Tuning an antibody against a bacterial LysM domain

The surface this binder comes to cover is a patch of short helices, loops and a little strand on a LysM domain-containing protein from an Acidobacteriota bacterium. The binder is an antibody Fv, with a heavy chain (HC) and a light chain (LC). All structures and outcomes here come from computer prediction, and none has been tested in the lab.

Target: MPNPNLLEVGSQIVVPASVAPPRAPTKYTVGPGDTLWTIAQRQLHRSSCWSCIARANPELRDANLLHEGQVLLIPASCQP

Starting design: VH: EVQLVESGGGLVQPGGSLRLSCAASGFTFSSNQMNWVRQAPGKGLEWVANIEQSESYTYYVDSVRGRFTISRDNAKNSLYLQMNSLRAEDTAVYYCARNSPPTSRYSPTTIDYWGQGTLVTVSS VL: DIQMTQSPSTLSASVGDRVTITCRASQSIDIQLAWYQQKPRKAPKLLIYKASTLQSGVPSRFSGSGSGTEFTLTISSLQPDDFATYYCQQSVDLPWTFGGGTKVEIK

The predicted pose of the binder on its target:
């Protein structure tokens, strides 16, 4: 007995995404010459994610440049 | 004042190799990210590679990844591009280009100075 | 990749004309857009960064505007020195990408 629902549904199988548990934010120590753009590229793999780092580190709103040795919280994920 | 002078271009057969150099002067070279940007004859601009102020972090357009290596020598104020496994589509003028230094942690930098370029021709 | 679309590809104009060039990004780039001028067999020269900020030494007849996905470069009164090709470029995400260029020619 054919299952016509299986044929119609077989073109789109929607399984809830297996979301890996959120990782805790990590710490990053600012190196010589770092900017939020370079840190975002290295740590979050997209330069535009600098905004996520800025939101995770609200003290940065009052600084001119990052200081070598400064510790930043890097969020586990980012949608810029 | 700021000067970037490329050299090392030339004619090479497909599958061959070339090494481009860029001599920098008039600024503190070690304070700037550096780029290679290319322009095929009669065509537009294509970003190729970037290197951060230290040699530790490099980035490439997908079409050259694994074939090209960007490097720098801050003591010699020099930028390099090692080009291996060259293809006809790599034919272009290659520009050495500097990113402006960061002015704040929120502002991205922009290419603000370009060299005059060196021509690479990949042809049988 | 963020695609940058420039229009027109070629533009004919006379000295004194107001010239407007458009650049569209395939996704938002906020204001992270630069404009370059390139003359034949010469390197590009930075005109405008952050969409609207004029680079030092660039004449005030050049201006830029826009944010998000739509940007313009305006030359308020075209001069003989302005016949060149103009490129936009986004600097938000790698690979950094350029528009296809707009050639401004004498009419």
């Amino acid at each position: 007995m054919p299952n016509p629902n299986l044929l119609e549904v077989g073109s789109q199988i929607v399984v809830p995404a297996s979301v890996a548990p959120p990782r805790a934010p990590t710490k990053y120590t600012v190196g010589p010459g770092d900017t939020l753009w370079t840190i975002a590229q290295r740590q979050l793999h997209r330069s535009s994610c600098w905004s996520c780092i800025a939101r995770a580190n609200p003290e940065l709103r009052d600084a001119n440049l990052l200081h070598e040795g400064q510790v930043l919280l890097i969020p586990a994920s980012c949608q810029p | 004042e700021v000067q970037l002078v490329e050299s090392g271009g030339g004619l090479v057969q497909p599958g061959g190799s070339l090494r481009l150099s860029c001599a920098a002067s008039g600024f503190t070279f070690s304070s700037n990210q550096m780029n290679w940007v290319r322009q095929a004859p009669g065509k537009g601009l294509e970003w190729v590679a970037n290197i951060e102020q230290s040699e530790s972090y490099t980035y490439y357009v997908d079409s050259v990844r694994g074939r090209f290596t960007i490097s720098r020598d801050n003591a010699k104020n020099s930028l390099y591009l090692q080009m291996n496994s060259l293809r006809a589509e790599d034919t272009a003028v290659y520009y050495c280009a500097r990113n402006s230094p960061p002015t704040s942690r929120y502002s991205p930098t922009t290419i603000d100075y370009w060299g005059q370029g060196t021509l690479v021709t990949v042809s049988s | 990749d963020i695609q940058m679309t420039q229009s027109p590809s070629t533009l004919s104009a006379s000295v004194g004309d107001r010239v407007t060039i458009t650049c569209r990004a395939s996704q938002s780039i906020d204001i992270q857009l630069a404009w370059y001028q390139q003359k034949p067999r010469k390197a590009p020269k930075l005109l405008i960064y952050k969409a609207s900020t004029l680079q030092s030494g660039v004449p005030s007849r050049f201006s830029g505007s826009g944010s998000g996905t739509e940007f313009t470069l305006t030359i308020s009164s075209l001069q003989p020195d302005d016949f060149a090709t103009y490129y936009c470029q986004q600097s938000v995400d790698l690979p950094w990408t350029f528009g296809g260029g707009t050639k401004v020619e004498i009419k």

Residues are numbered sequentially along each chain, not by an antibody scheme. On the target, a loop at Gly33 to Thr35 leads into a helix running from Leu36 to Arg42. Ser47, Ser48, Trp50, Ala54 and Leu60 are also helical, Val30 lies in a strand, and Arg46 and Leu66 sit in loops.

Each mutant is compared with the parent sequence, meaning the best design so far. The first parent is the starting design, which the model cannot place on the target with confidence.

Mutant 1. What does HC p.Tyr106Trp, in CDR-H3, do to affinity? Result: no discernible effect is predicted. Tryptophan offers a larger aromatic face than tyrosine, but neither version settles into a reliable pose, so there are no contacts to compare. The parent sequence stays.

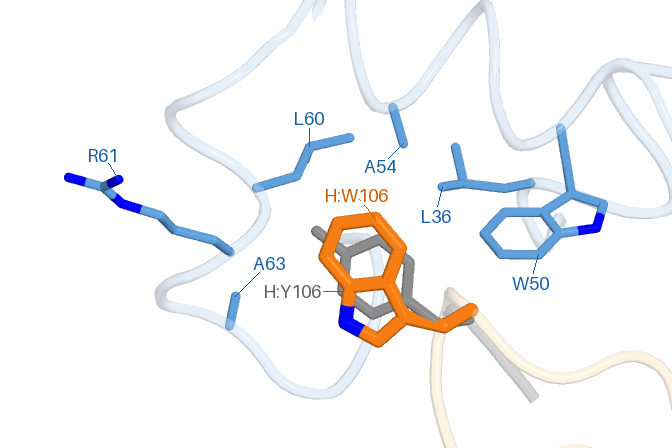
HC p.Tyr106Trp near target Leu36, Trp50, Ala54 and Leu60, with the old side chain gray, the new one orange and target residues blue. In every panel, a dashed line is a polar contact in that particular model; the description keeps to bonds found in a majority of the models.

Mutant 2. Do LC p.Asp93Ser and p.Leu94Ile, in CDR-L3, weaken or strengthen binding? Result: they weaken it, by prediction. One swap removes a negative charge and the other moves a side-chain branch closer to the backbone. With placement still uncertain, contacts cannot say which matters. Both are dropped.

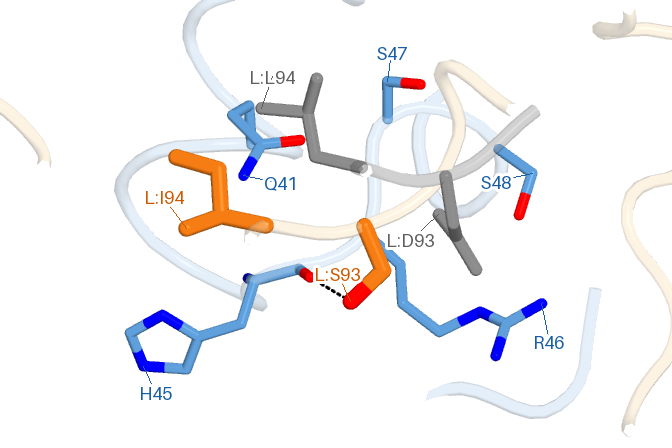
LC p.Asp93Ser and p.Leu94Ile with target Gln41, Arg46, Ser47 and Ser48.

Mutant 3. Does HC p.Thr109Pro, in CDR-H3, impair binding? Result: no, it improves predicted binding. A credible pose now emerges, with the proline resting against target Trp37. Proline rings stack well on aromatic faces and also restrict the backbone, so both packing and a stiffer loop may contribute. This becomes the parent sequence.

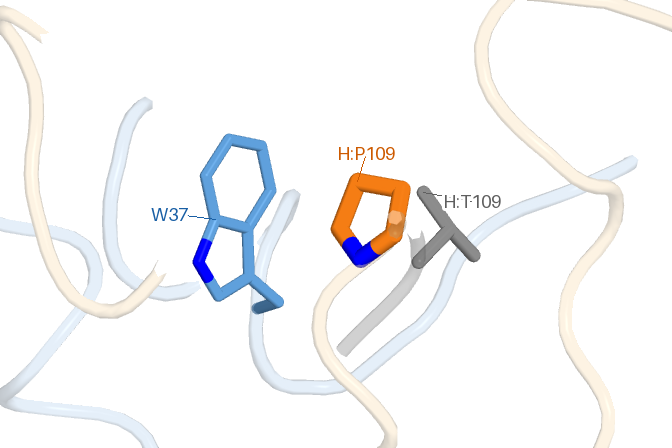
HC p.Thr109Pro beside target Trp37.

Mutant 4. Should HC p.Tyr59Glu with LC p.Ser91Asp count as a gain-of-binding variant? Result: no, it is predicted to lose binding. In the parent, HC Tyr59 in CDR-H2 leans on target Gln41, and LC Ser91 in CDR-L3 grazes target Trp37. With acids at both positions, the pose becomes uncertain again. Losing the ring or putting a charge beside the tryptophan could each be responsible. Neither swap is kept.

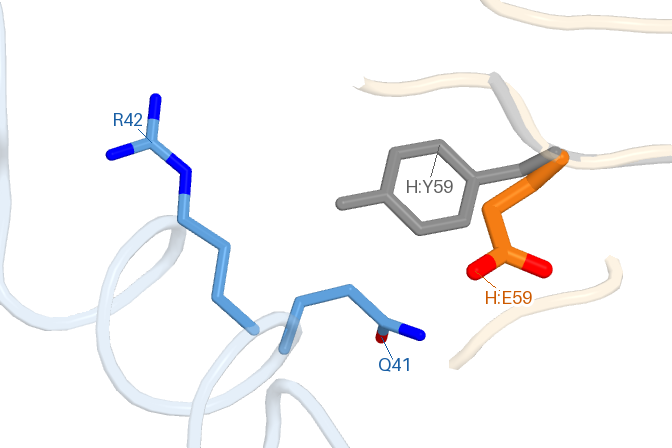
HC p.Tyr59Glu near target Gln41 and Arg42, with the mutant laid onto the earlier design's pose.

Mutant 5. Do HC p.Arg105Leu and p.Pro108Glu, both in CDR-H3, help or harm binding? Result: they help, in the model. HC Arg105 reaches along target Leu60, Arg61, Leu65 and Leu66, hydrogen bonding to the backbone there. Leucine keeps the main-chain hydrogen bond with target Leu36 but settles among target Val30, Asp34, Thr35, Leu36, Leu60 and His67, a partly greasy spot that plausibly suits a compact, uncharged side chain. HC Glu108 lies against target Trp37, as the proline did.

The light chain shifts too: LC Gln32 takes over from LC Leu94 and Trp96 against target Trp37, and the LC Val92 backbone bonds to target Ser47. The credit cannot be split, and both swaps join the parent sequence.

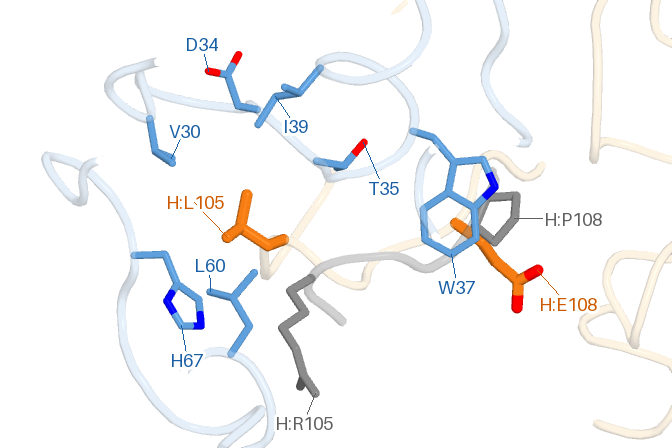
HC p.Arg105Leu and p.Pro108Glu with target Val30, Asp34, Thr35, Trp37, Leu60 and His67.

Mutant 6. How do HC p.Pro102Ser and p.Ser107Asp, in CDR-H3, affect affinity? Result: predicted affinity decreases. HC Pro102 sits snugly on target Gly33 and Thr35, which serine only brushes. Position 107 stays at the fringe of target Thr35 and Trp37 either way. HC Leu105 picks up target Leu65, but LC Val92 loses its bond to target Ser47. The missing proline is a reasonable suspect, though it is not tested alone. Both swaps are discarded.

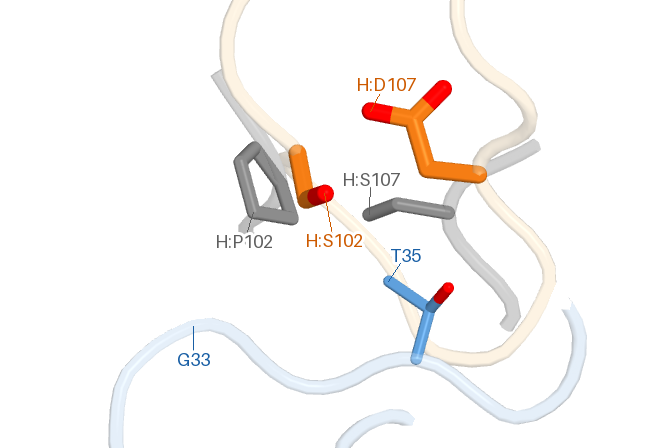
HC p.Pro102Ser and p.Ser107Asp near target Gly33 and Thr35.

Mutant 7. Does HC p.Ser104Asp, in CDR-H3, weaken or strengthen binding? Result: modelled binding weakens. The serine skims target Asp34, Thr35 and Ala63, and the aspartate skims target Thr35, Asn64 and Leu65. The new charge finds no partner, but such light contacts explain little. The parent sequence stands.

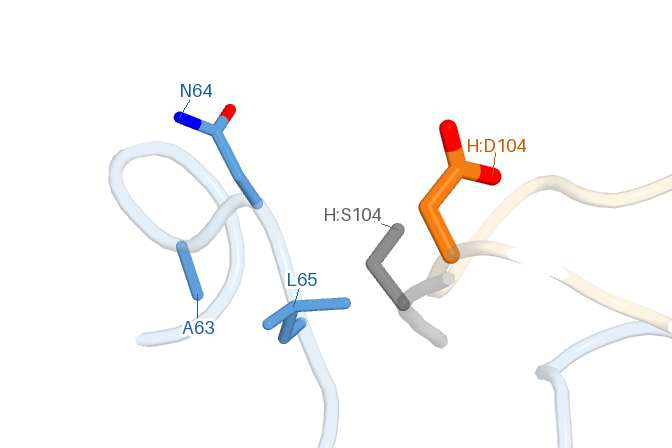
HC p.Ser104Asp near target Ala63, Asn64 and Leu65.

Mutant 8. Does HC p.Tyr106Trp impair binding in the current parent? Result: no, binding is predicted to improve. Tyrosine lies on target Leu36 and Leu60 and hydrogen bonds to the Leu60 backbone. Tryptophan retains all this and extends to target Trp50 and Ala54, apparently filling more of a hydrophobic pocket between helices. The same swap is neutral in mutant 1, perhaps because a better filler only counts once the loop is in place. It is carried forward.

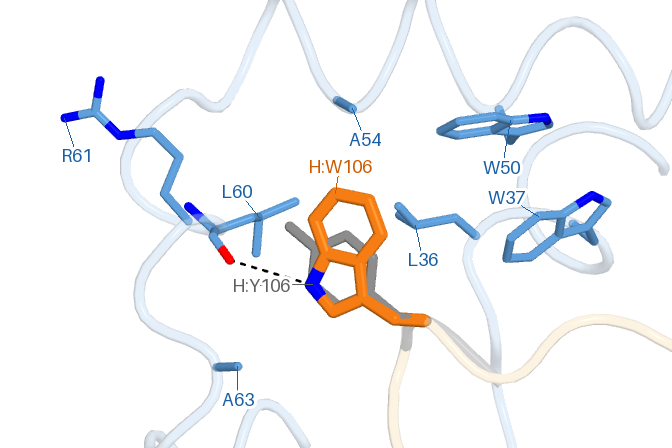
HC p.Tyr106Trp among target Leu36, Trp50, Ala54 and Leu60.

Mutant 9. Is HC p.Leu105Tyr a gain-of-binding variant? Result: no, the predicted loss is large. Tyrosine keeps the backbone bond with target Leu36 but abandons target Val30, Asp34, Thr35 and His67 for Leu60, Arg61, Leu65 and Leu66, much where the arginine lay. HC Trp106 comes away from target Ala54 and Leu60, and HC Glu52 from target Thr38. New backbone hydrogen bonds to target Asn64, Thr35 and Trp37 do not compensate. The ring seems too bulky for the leucine's niche, and leucine stays.

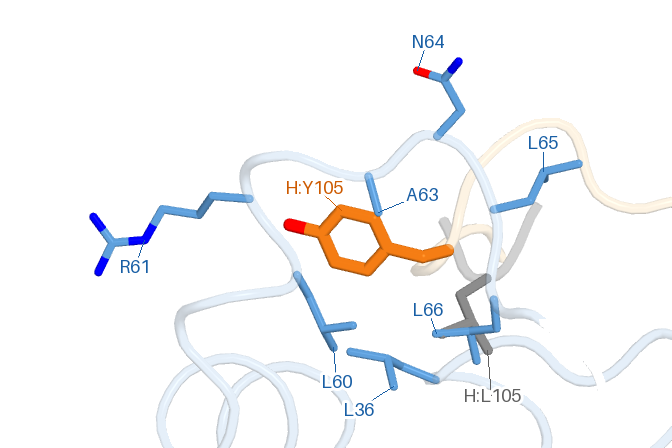
HC p.Leu105Tyr with target Leu36, Leu60, Arg61, Leu65 and Leu66.

Mutant 10. Does HC p.Tyr59Gly help or harm binding? Result: it harms predicted binding severely. Glycine has no side chain to replace the ring against target Gln41, and it may loosen CDR-H2 as well. Although LC Trp96 gains contact with target Trp37, hydrogen bonds from LC Gln32 to target Trp37 and from LC Asp93 to the target Ser48 backbone disappear. The tyrosine, which is retained, seems to steady the whole pose.

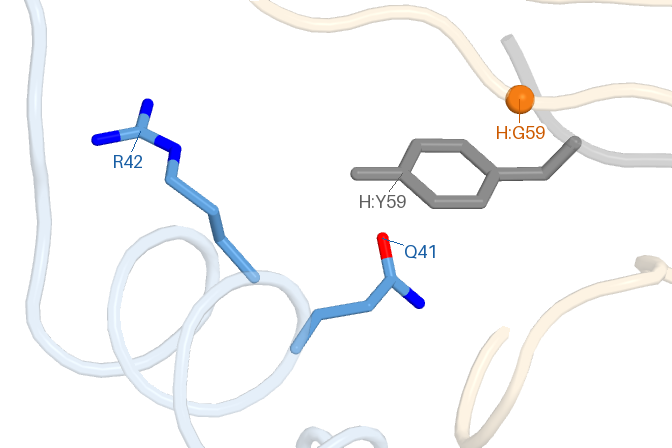
HC p.Tyr59Gly near target Gln41 and Arg42.

Mutant 11. What is the effect of HC p.Leu105Phe on affinity? Result: computed affinity falls sharply. Like tyrosine, phenylalanine leaves the niche by target Val30 and swings toward target Leu60, Asn64, Leu65 and Leu66. HC Trp106 loses target Leu36, HC Pro102 loses target Gly33, and HC Glu52 loses target Thr38. Since this ring has no hydroxyl, size and shape look like the shared problem. The swap is dropped.

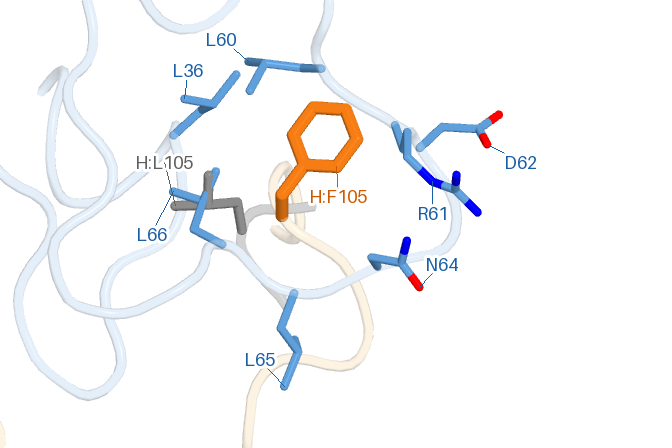
HC p.Leu105Phe with target Leu36, Leu60, Asn64, Leu65 and Leu66.

Mutant 12. Do HC p.Pro102Arg and LC p.Gln32Met weaken or strengthen binding? Result: they greatly weaken it, by prediction. In the parent, HC Pro102 covers target Gly33 and Thr35, while LC Gln32 in CDR-L1 hydrogen bonds to target Trp37 and Trp50. The mutant has no dependable pose. Arginine may crowd the target loop, and methionine lacks glutamine's amide, so either could be at fault. The parent sequence is unchanged.

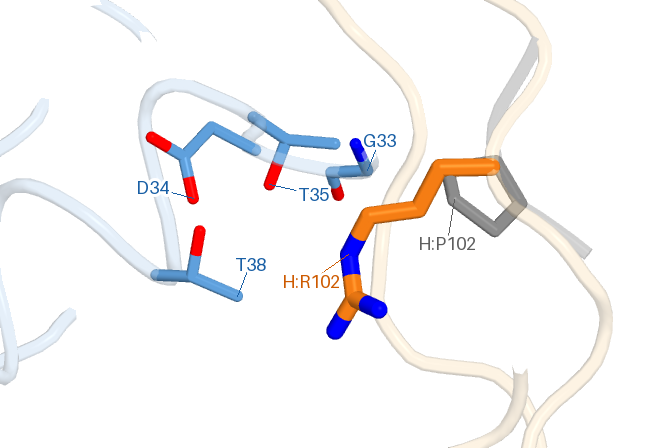
HC p.Pro102Arg near target Gly33, Asp34, Thr35 and Thr38.

Mutant 13. Do HC p.Asn32Ser and LC p.Val92Asn impair binding? Result: no, they improve it in the model. HC position 32, in CDR-H1, makes no lasting contact before or after. LC Asn92, in CDR-L3, repeats the valine's backbone bonds to target Ser47 and Ser48 and its packing on Ser48. LC Gln32 even loses its hydrogen bonds to target Trp37 and Trp50, so the contacts do not account for the gain. Both swaps enter the parent sequence.

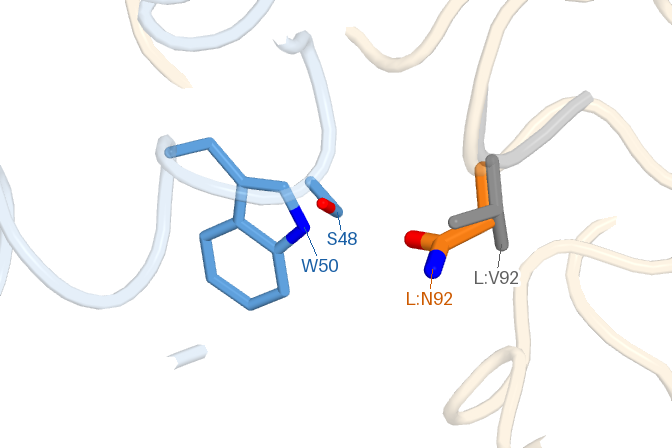
LC p.Val92Asn beside target Ser48 and Trp50.

Mutant 14. Should HC p.Thr103Ser, in CDR-H3, be considered a gain-of-binding variant? Result: no, it is predicted to be neutral. Threonine only just reaches target Leu65 and Leu66, and serine, a methyl group smaller, has no lasting contact. That fringe contact seems to matter little. Threonine remains.

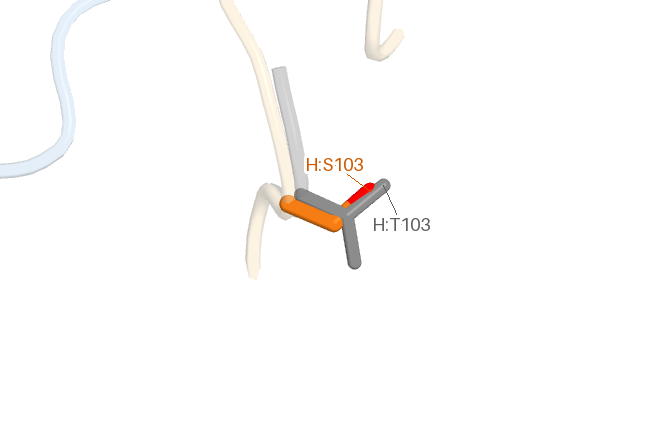
HC p.Thr103Ser, with no target residue close enough to be drawn.

Mutant 15. Do HC p.Ser100Thr and p.Ser104Asp, in CDR-H3, help or harm binding? Result: they are predicted to help. Position 100 stays clear of the target, position 104 moves its packing from target Leu65 to Leu66, and LC Asp93 gains a hydrogen bond to target Ser47. The aspartate alone is a setback in mutant 7, so its effect may depend on the swaps adopted since, or the threonine may supply the gain by shaping the loop. The pair is carried forward.

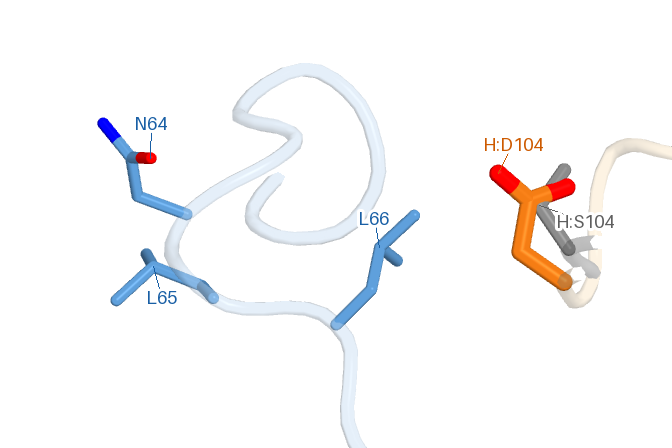
HC p.Ser104Asp near target Asn64, Leu65 and Leu66.

Mutant 16. How does HC p.Pro109Val affect affinity? Result: predicted affinity drops steeply. Valine makes only glancing contact with target Trp37, where proline sits firmly. Valine is hydrophobic and shaped like the original threonine, which suggests that this position needs proline's ring and backbone constraint more than greasiness. Proline stays.

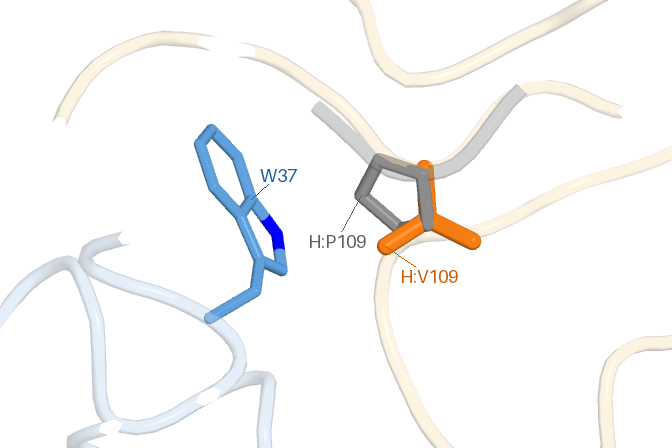
HC p.Pro109Val beside target Trp37, with the old binder laid onto the new pose.

The best design overall is mutant 15, which has a confident modelled interface and is predicted to bind far better than the start. It carries HC p.Asn32Ser, p.Ser100Thr, p.Ser104Asp, p.Arg105Leu, p.Tyr106Trp, p.Pro108Glu and p.Thr109Pro, plus LC p.Val92Asn.

Final design: VH: EVQLVESGGGLVQPGGSLRLSCAASGFTFSSSQMNWVRQAPGKGLEWVANIEQSESYTYYVDSVRGRFTISRDNAKNSLYLQMNSLRAEDTAVYYCARNTPPTDLWSEPTIDYWGQGTLVTVSS VL: DIQMTQSPSTLSASVGDRVTITCRASQSIDIQLAWYQQKPRKAPKLLIYKASTLQSGVPSRFSGSGSGTEFTLTISSLQPDDFATYYCQQSNDLPWTFGGGTKVEIK

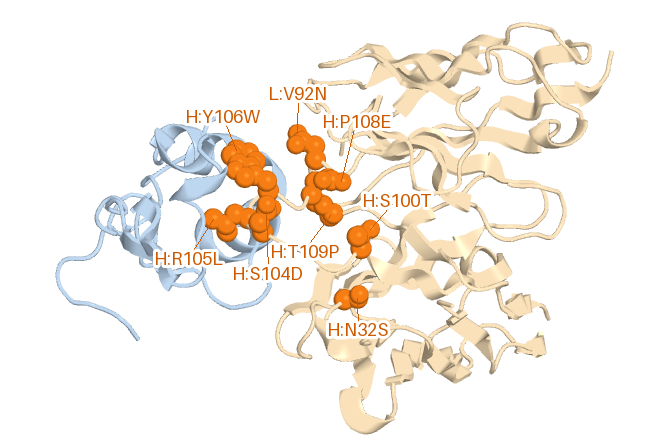
The whole final complex, with the target pale blue, the binder pale orange and side chains that differ from the start as orange spheres.

So what does this target want from a binder? The predictions favor a CDR-H3 with well-fitted hydrophobic side chains: leucine at HC 105 by target Val30 and Leu36, tryptophan at HC 106 among target Leu36, Trp50, Ala54, Leu60 and Leu66, and proline at HC 109 on target Trp37. They also favor keeping tyrosine at HC 59 against target Gln41 and, on evidence from paired swaps only, proline at HC 102 over target Gly33 and Thr35.

Around that core, the modelled interface is more polar. HC Glu52 and LC Asp93 form salt bridges with target Arg42 and Arg46, LC Asn92 hydrogen bonds to target Ser47, Ser48 and Trp50, and HC Glu108 and LC Gln32 flank target Trp37, though none of these is tested alone. The predictions argue against aromatic rings at HC 105, stripping the side chain from HC 59, and replacing either proline. They also favor retesting a swap when its surroundings change, as HC 104 and 106 both show.